User: The target is an HPr family phosphocarrier protein from Clostridium: MIQNYVKINNKTGIHAIPATMITKVAREFEARISMFKSTDYCNACVSTDILSMNLVHGDELLLVAEGYDELQAIEEMKKLIESDFGI

The starting nanobody, numbered sequentially, is: QVQLQESGGGLVQPGGSLRLSCSASGSISNPVVVGWYRQALGKQRELVANIFRSGFIEYIDSVKGRFTISRDNAKNMVYLQMNSLKPEDTAVYFCNAIRFDREDYYGYEQYWGQGTQVTVSS

Backbone model:
């Protein structure tokens, strides 16, 4: 299990399109990927859970991965989550 | 069927110490994270400290250097050592655990204790 902090840089936050992109990338890894923000948490593979966290521009969250590909999972998820999602 | 039980709360003077304990009953084995939250009268519940399965630890800024979260894997216990207590630490303290759901690969199970009162007053 490894973890890293990530920051939401997308100016419109994590709405349905970014949430779907996060879910699609997270499901490519065997590692279980979780996101924690203060009192809230979610499975990165479940878009409705991601949306329920109400992630906005400037939010910081802890990304957690556990599995044989956990290093690649954290690296790719951090790149995606900190991106502008190509929008 | 899983329950978390807190103990160690009480009344203490400013500058004093308390040690909170959290035990899991039932089938909580190998949680992703176990943590302490607190709720002061008229306020929302806030994180105090988390300890992850990896050994990674988080604290909120107001308790860093004063509080220490730890675990005893042999006893399935998590502790919060609270030193240099201040009146603003007065709250109900809750133990929380999160684990992966055993039947739903993408699911989580979250558990809360009933809470233990910590009162810091002269």
């Amino acid at each position: 299990m490894i973890q890293n902090y990530v920051k939401i840089n997308n100016k419109t936050g994590i709405h349905a399109i970014p949430a779907t992109m996060i879910t699609k990338v997270a499901r490519e890894f065997e590692a279980r990927i979780s996101m924690f923000k203060s009192t809230d948490y979610c499975n990165a593979c479940v878009s409705t859970d991601i949306l329920s966290m109400n992630l906005v521009h400037g939010d910081e969250l802890l990304l957690v991965a556990e599995g044989y590909d956990e290093l690649q999972a954290i690296e790719e998820m951090k790149k995606l989550i900190e991106s502008d999602f190509g929008i | 069927q899983v329950q978390l039980q807190e103990s160690g709360g009480g009344l203490v003077q400013p500058g004093g110490s308390l040690r909170l304990s959290c035990s899991a009953s039932g089938s909580i084995s190998n949680p992703v994270v176990v943590g302490w939250y607190r709720q002061a009268l008229g306020k929302q519940r806030e994180l105090v400290a988390n300890i992850f399965r990896s050994g990674f630890i988080e604290y909120i800024d107001s308790v860093k250097g004063r509080f220490t979260i730890s675990r005893d894997n042999a006893k399935n216990m998590v502790y919060l050592q609270m030193n240099s207590l201040k009146p603003e630490d007065t709250a109900v303290y809750f133990c929380n655990a999160i684990r992966f759901d055993r039947e739903d690969y993408y699911g989580y199970e979250q558990y809360w204790g009933q809470g233990t009162q910590v009162t810091v007053s002269s």

Reply: All structures and binding effects here are predicted, not measured.

User: Is binding gained or reduced with Glu58 to Leu in the nanobody's CDR2?

Reply: Sharply reduced, by prediction. Glu58 hydrogen-bonds to target Tyr5, which leucine's side chain cannot do. That may explain why the variant has no reliable docked arrangement.

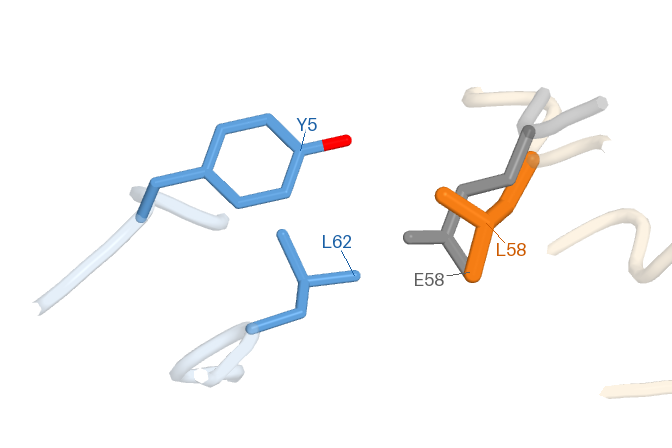
Glu58 to Leu near Tyr5 and Leu62, with the old side chain gray, the new one orange and target residues blue. Only one of the repeated predictions is pictured each time, with dashes for its possible hydrogen bonds; only those that persist from model to model count as bonds in the text.

User: Is Tyr106 to Trp, in CDR3, harmful or helpful?

Reply: Neither, apparently, in the model. Both residues rest against target Asn43 and Cys45 and make a backbone hydrogen bond to Asn43. The larger ring also reaches Val46, without evident benefit, so the baseline stays.

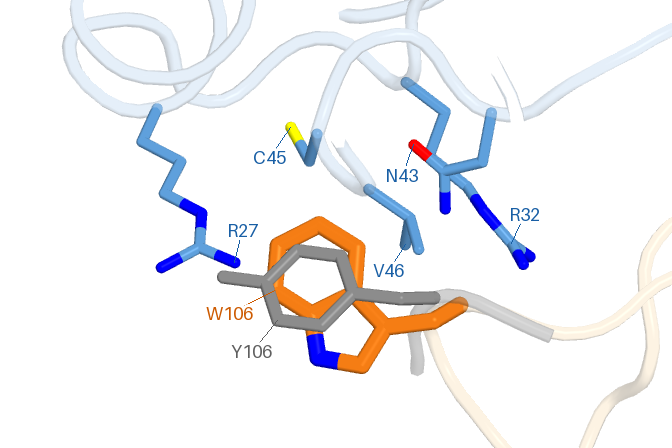
Tyr106 to Trp beside target Asn43, Cys45 and Val46.

User: True or false: combining Glu58 to Gly with Tyr106 to Arg loosens binding.

Reply: True, predicted binding is far weaker. Glycine cannot bond to target Tyr5 as glutamate does, and arginine replaces the ring against Asn43 and Cys45. No credible complex emerges, and either mutation could be responsible.

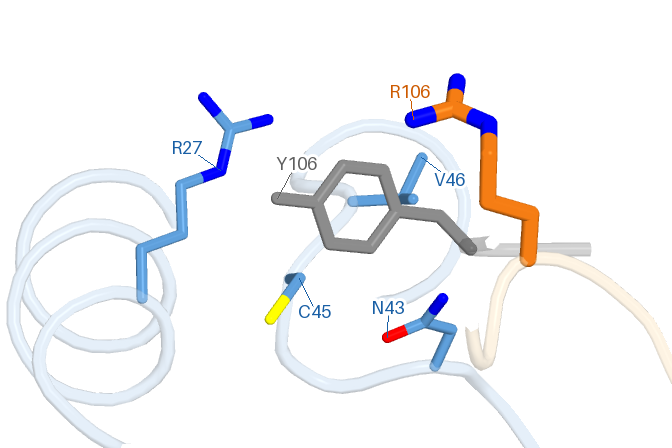
Tyr106 to Arg near target Asn43, Cys45 and Val46.

User: How does Phe100 to Ser, in CDR3, affect the bound state?

Reply: It is predicted to be destabilised. Phe100 lies against target Arg32, and serine is probably too small to replace that ring. The variant's placement is uncertain.

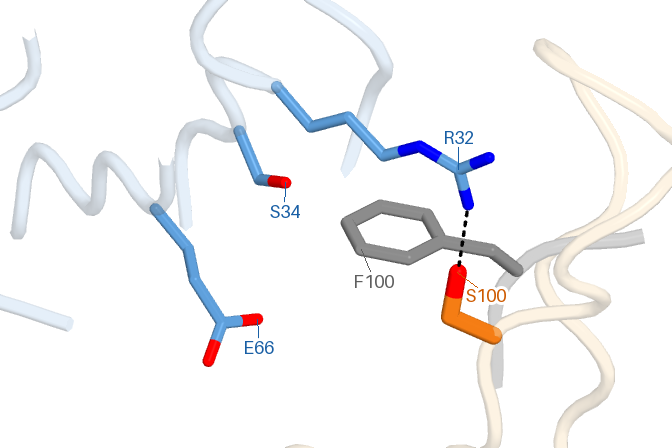
Phe100 to Ser near target Arg32, Ser34 and Glu66.

User: Does Tyr108 to Asn, also in CDR3, gain or reduce binding?

Reply: Neither; predicted binding is about unchanged. Tyr108 hydrogen-bonds to target Ser34 and touches Tyr41 and Asn43. Asparagine keeps only the Tyr41 contact, suggesting the others are dispensable here. The baseline keeps tyrosine.

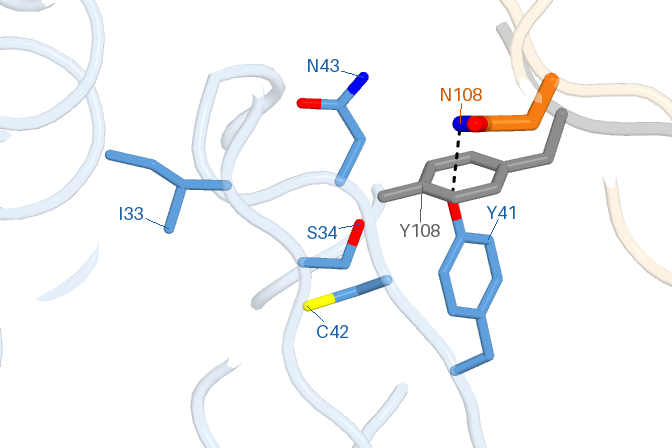
Tyr108 to Asn near target Ser34, Tyr41 and Asn43.

User: Is Phe52 to Ile, in CDR2, harmful or helpful?

Reply: Very harmful, the prediction suggests. Phe52 fits against a hydrophobic patch of target Phe36, Leu62 and Val64. Isoleucine is smaller and branched, perhaps a poor fit, and yields no dependable pose.

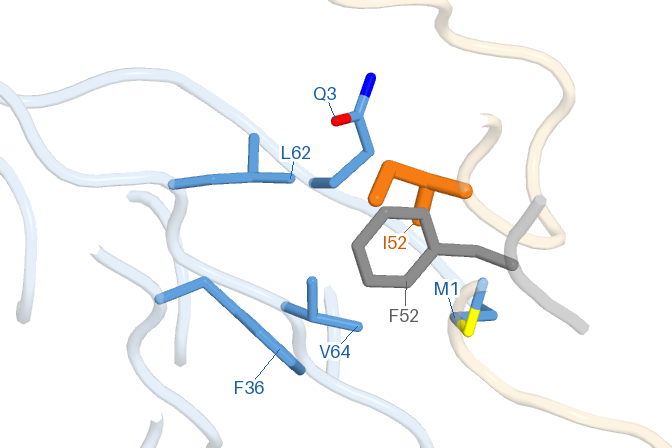
Phe52 to Ile at target Phe36, Leu62 and Val64.

User: True or false: the Val32 to Ile variant, in CDR1, binds less tightly than the baseline.

Reply: False; it is predicted to bind more tightly. Valine only grazes target Met1 and Phe36, whereas isoleucine's extra carbon lets it settle against Phe36. That apparently outweighs binder Tyr105 losing its hydrogen bond to the target's Glu30 backbone. Ile32 joins the baseline.

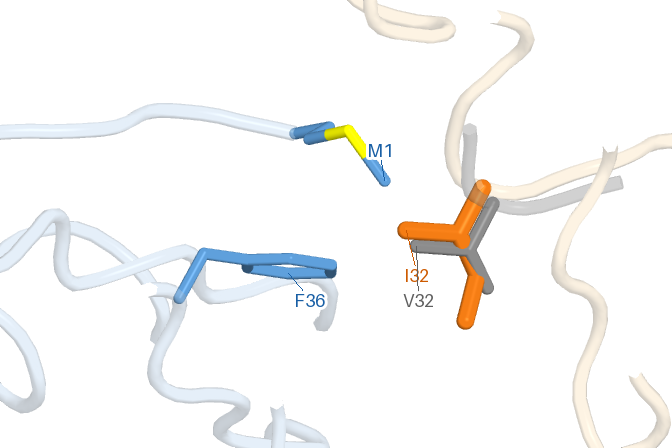
Val32 to Ile beside target Met1 and Phe36.

User: What do Phe100 to Trp and Tyr106 to Thr together do to the bound state?

Reply: They destabilise it in the model. Trp100 keeps target Arg32 and adds Asn43, while binder Gln110 gains a hydrogen bond to target Tyr41. Thr106 retains the backbone bond but loses the packing against Asn43, Cys45 and Val46. That loss is a plausible cause, though neither mutation is isolated.

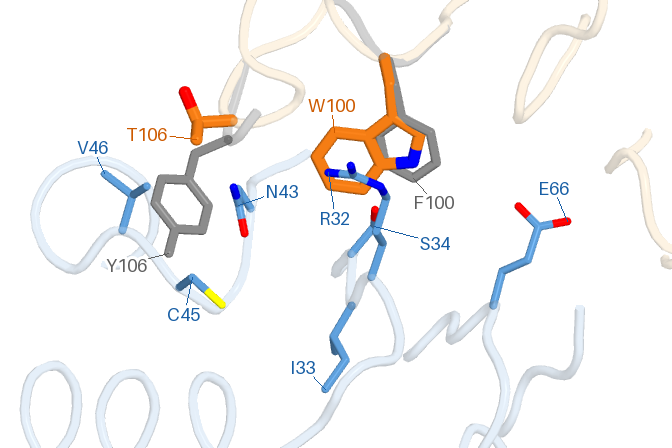
Phe100 to Trp and Tyr106 to Thr around target Arg32, Asn43, Cys45 and Val46.

User: Is binding gained or reduced with Phe52 to Met?

Reply: Greatly reduced, as computed, with no convincing placement. Like isoleucine, methionine is hydrophobic but has no ring, so target Phe36, Leu62 and Val64 seem to need a broad, flat partner.

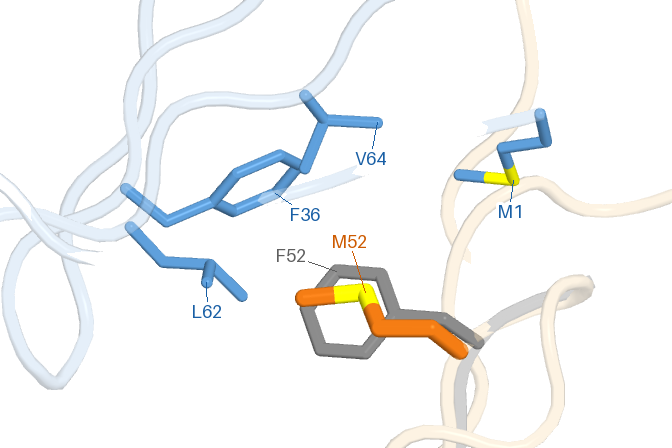
Phe52 to Met at target Phe36, Leu62 and Val64.

User: Is pairing Asp104 to Gly with Gly107 to Asn, in CDR3, harmful or helpful?

Reply: Apparently very harmful; the prediction finds no trustworthy complex. Neither original residue touches the target consistently, so contacts don't explain it. Moving a glycine may alter the loop's shape.

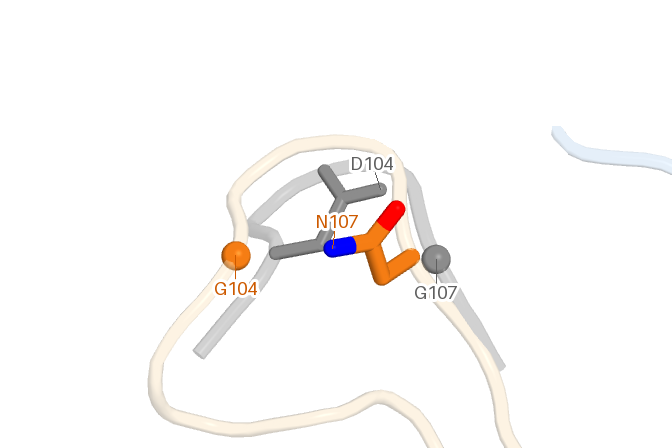
Asp104 to Gly and Gly107 to Asn, with no target residue close enough to draw.

User: True or false: Ser54 to Asp in CDR2, plus Tyr105 to Gln in CDR3, weakens binding.

Reply: True, and greatly, by prediction. Ser54 touches target Met1 and hydrogen-bonds to Gln3, while Tyr105 leans on Arg32. The variant docks unreliably, and the added charge, the lost ring or both could be why.

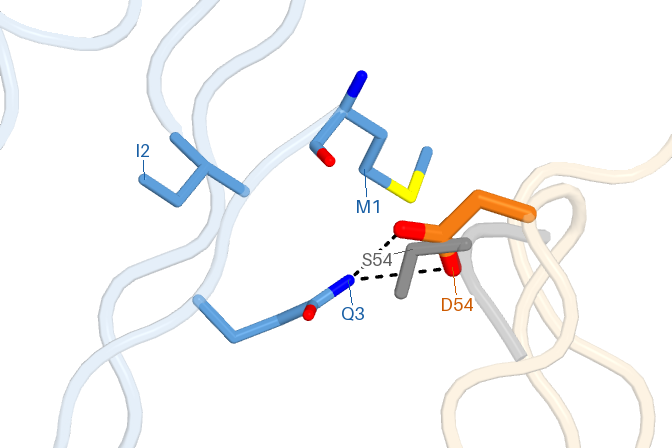
Ser54 to Asp near target Met1, Ile2 and Gln3.

User: How would you characterise the impact of Tyr106 to Phe with Gln110 to Arg, both in CDR3?

Reply: The modelled bound state is stabilised. Phe106 preserves tyrosine's contacts with target Asn43, Cys45 and Val46. Arg110 keeps glutamine's contact with Tyr41, and its longer side chain hydrogen-bonds to the target's Thr39 backbone. That bond may help, but the credit cannot be divided. Both mutations enter the baseline.

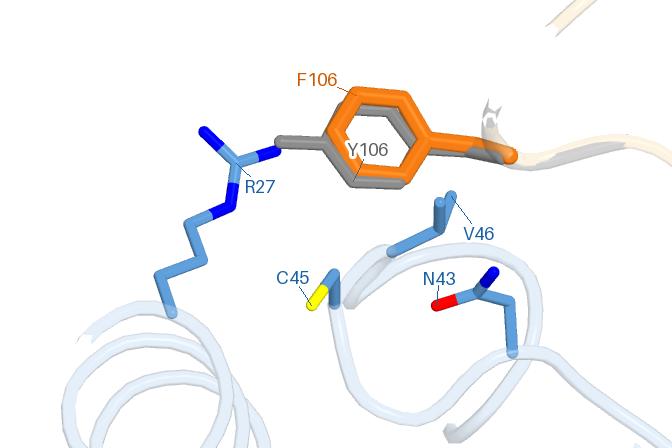
Tyr106 to Phe beside target Asn43, Cys45 and Val46.

User: Is binding gained or reduced with Tyr108 to His?

Reply: Much reduced, the model says. In this baseline, Tyr108 both touches and hydrogen-bonds to target Ser34 and Cys42, the latter through its backbone. Histidine keeps the Ser34 bond and the contacts with Tyr41 and Asn43, but loses Cys42; binder Ile32 gains target Met1. Since asparagine is tolerated earlier with fewer contacts, these changes don't readily explain the drop.

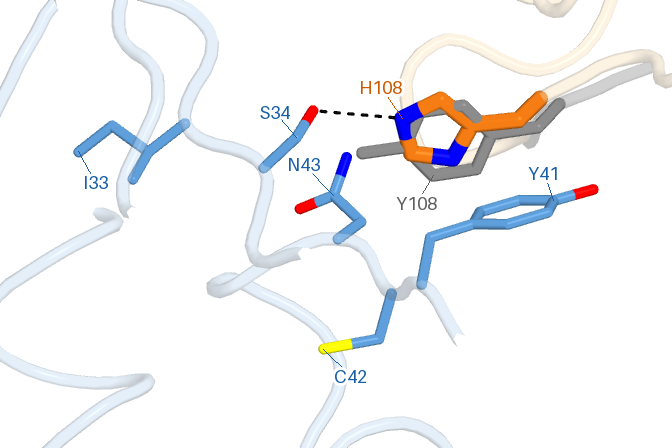
Tyr108 to His among target Ser34, Tyr41, Cys42 and Asn43.

User: Is Phe100 to Glu with Tyr108 to Lys harmful or helpful?

Reply: Strongly harmful, going by the prediction. Glu100 forms a salt bridge with target Arg32 but sits near negatively charged Glu66. Lys108 pairs with target Asp49, yet keeps only Tyr41 of tyrosine's partners. Binder Tyr105 also loses a backbone bond to target Arg32. The salt bridges seemingly cannot offset the repulsion and lost contacts.

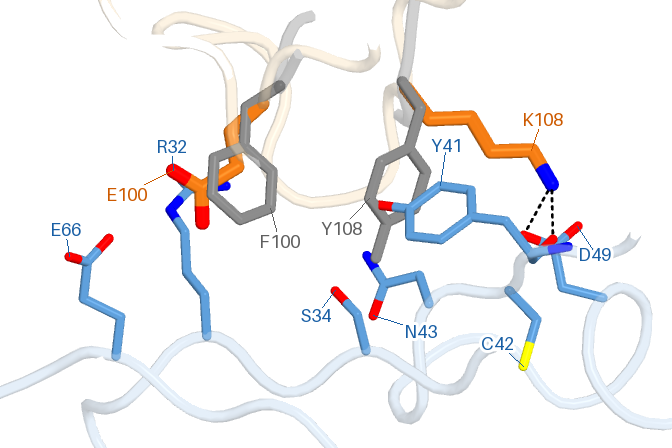
Phe100 to Glu and Tyr108 to Lys near target Arg32, Tyr41, Asp49 and Glu66.

User: True or false: the Phe100 to Tyr variant binds less tightly than the baseline.

Reply: False; computed binding is tighter. The ring stays against target Arg32 and the new hydroxyl hydrogen-bonds to Glu66, probably suiting this polar spot. Binder Leu47 picks up target Ser38, while Tyr105 loses its backbone bond to Arg32. Tyr100 is carried forward.

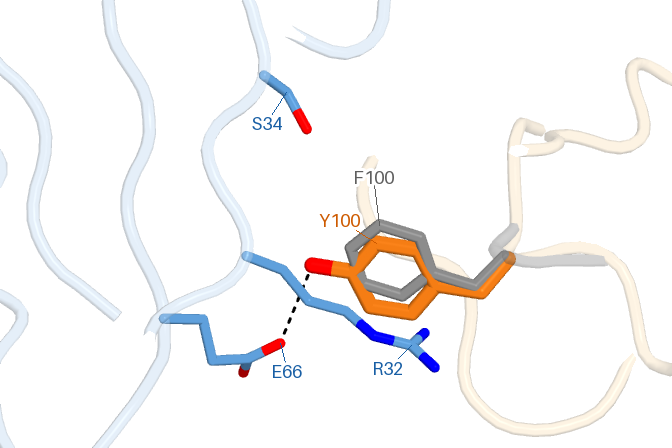
Phe100 to Tyr beside target Arg32, Ser34 and Glu66.

User: What is the impact of Tyr100 to Ala on the bound state?

Reply: It is heavily destabilised in the prediction. Alanine still touches target Arg32 but has neither the ring nor the bond to Glu66. Binder Tyr105 swaps packing for a backbone bond to Arg32, and Tyr108 trades packing on target Ser34 for Arg32. As with serine, a small residue seems inadequate.

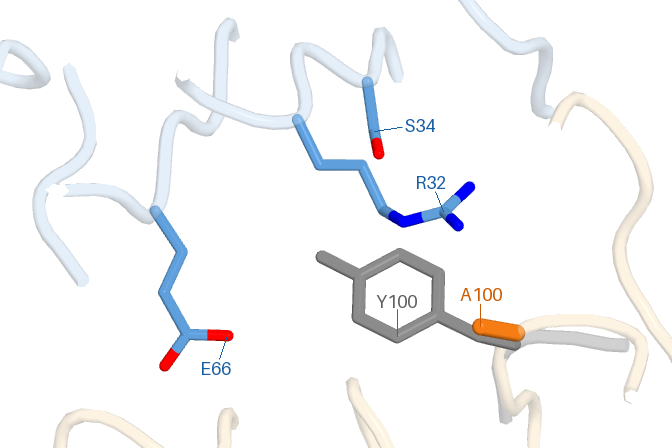
Tyr100 to Ala near target Arg32, Ser34 and Glu66.

User: Does Arg53 to His, in CDR2, gain or reduce binding?

Reply: It reduces predicted binding. Histidine keeps target Met1 and makes a backbone bond to Gln3, but loses arginine's salt bridge to Glu66, probably an anchor. The nanobody shifts: its Ile32 gains target Gln3, Phe36 and Val64, while its Phe52, Ser54 and Glu58 lose Val64, Met1 and Tyr5 respectively.

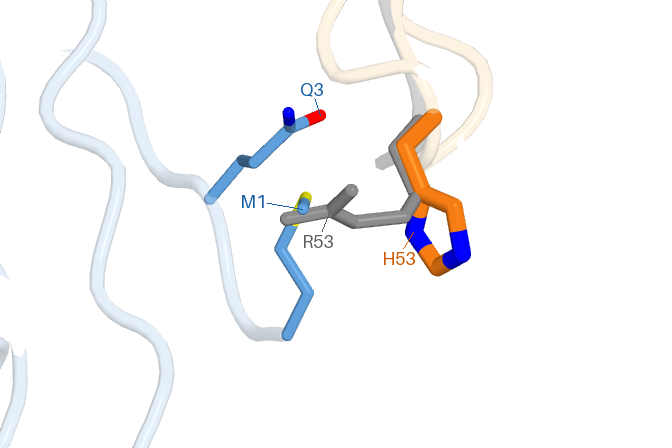
Arg53 to His near target Met1 and Gln3, with the old binder laid onto the new pose.

User: Is Tyr108 to Met harmful or helpful?

Reply: Helpful, apparently, in the model, and it enters the baseline. Methionine gives up tyrosine's hydrogen bonds but still nestles against target Ser34, Tyr41, Cys42 and Asn43. Binder Ile32 and Ile98 gain contact with target Phe36, Tyr100 switches its hydrogen bond from Glu66 to Ser34, and Phe106 stops packing against Asn43. A flexible, nonpolar chain may let its neighbours settle better.

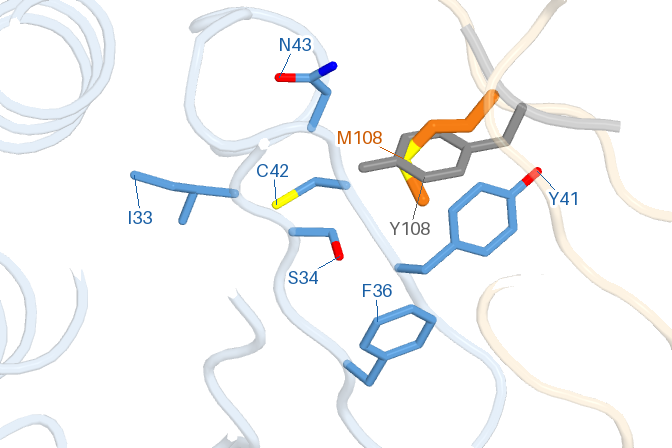
Tyr108 to Met among target Ser34, Phe36, Tyr41, Cys42 and Asn43.

User: Which design is best overall?

Reply: The one with Ile32, Tyr100, Phe106, Met108 and Arg110. Its interface is confidently modelled, and it is predicted to bind far better than the start: QVQLQESGGGLVQPGGSLRLSCSASGSISNPIVVGWYRQALGKQRELVANIFRSGFIEYIDSVKGRFTISRDNAKNMVYLQMNSLKPEDTAVYFCNAIRYDREDYFGMERYWGQGTQVTVSS

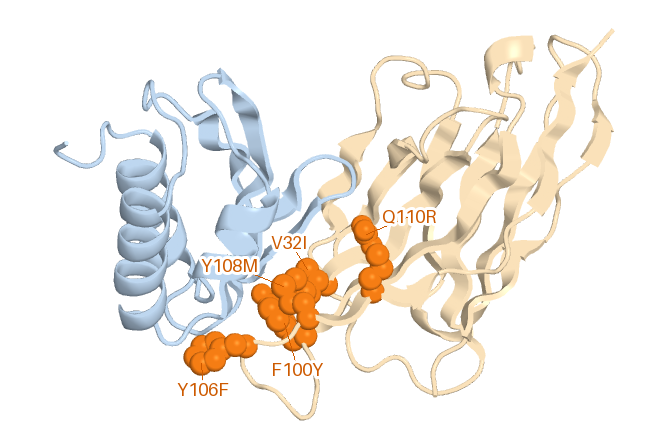
The final complex, with the target pale blue, the binder pale orange and the changed side chains as orange spheres.

User: What does this target want from a binder?

Reply: The predictions favour hydrophobic cover around target Phe36, with an aromatic ring at binder position 52 and isoleucine at 32. Alongside, they favour binder Arg53 pairing with target Glu66, and Glu58 bonding to target Tyr5.

In CDR3, they favour tyrosine at 100 against target Arg32 and flexible methionine at 108 against Ser34 and Tyr41 to Asn43. A ring at 106 over target Cys45 and Val46, together with arginine at 110 reaching Thr39, also fares well.

They disfavour isoleucine or methionine at 52, leucine at 58, small residues at 100, and histidine at 53 or 108. Paired mutations also suggest caution with negative charge at 54 or 100, and with changing the loop at 104 and 107.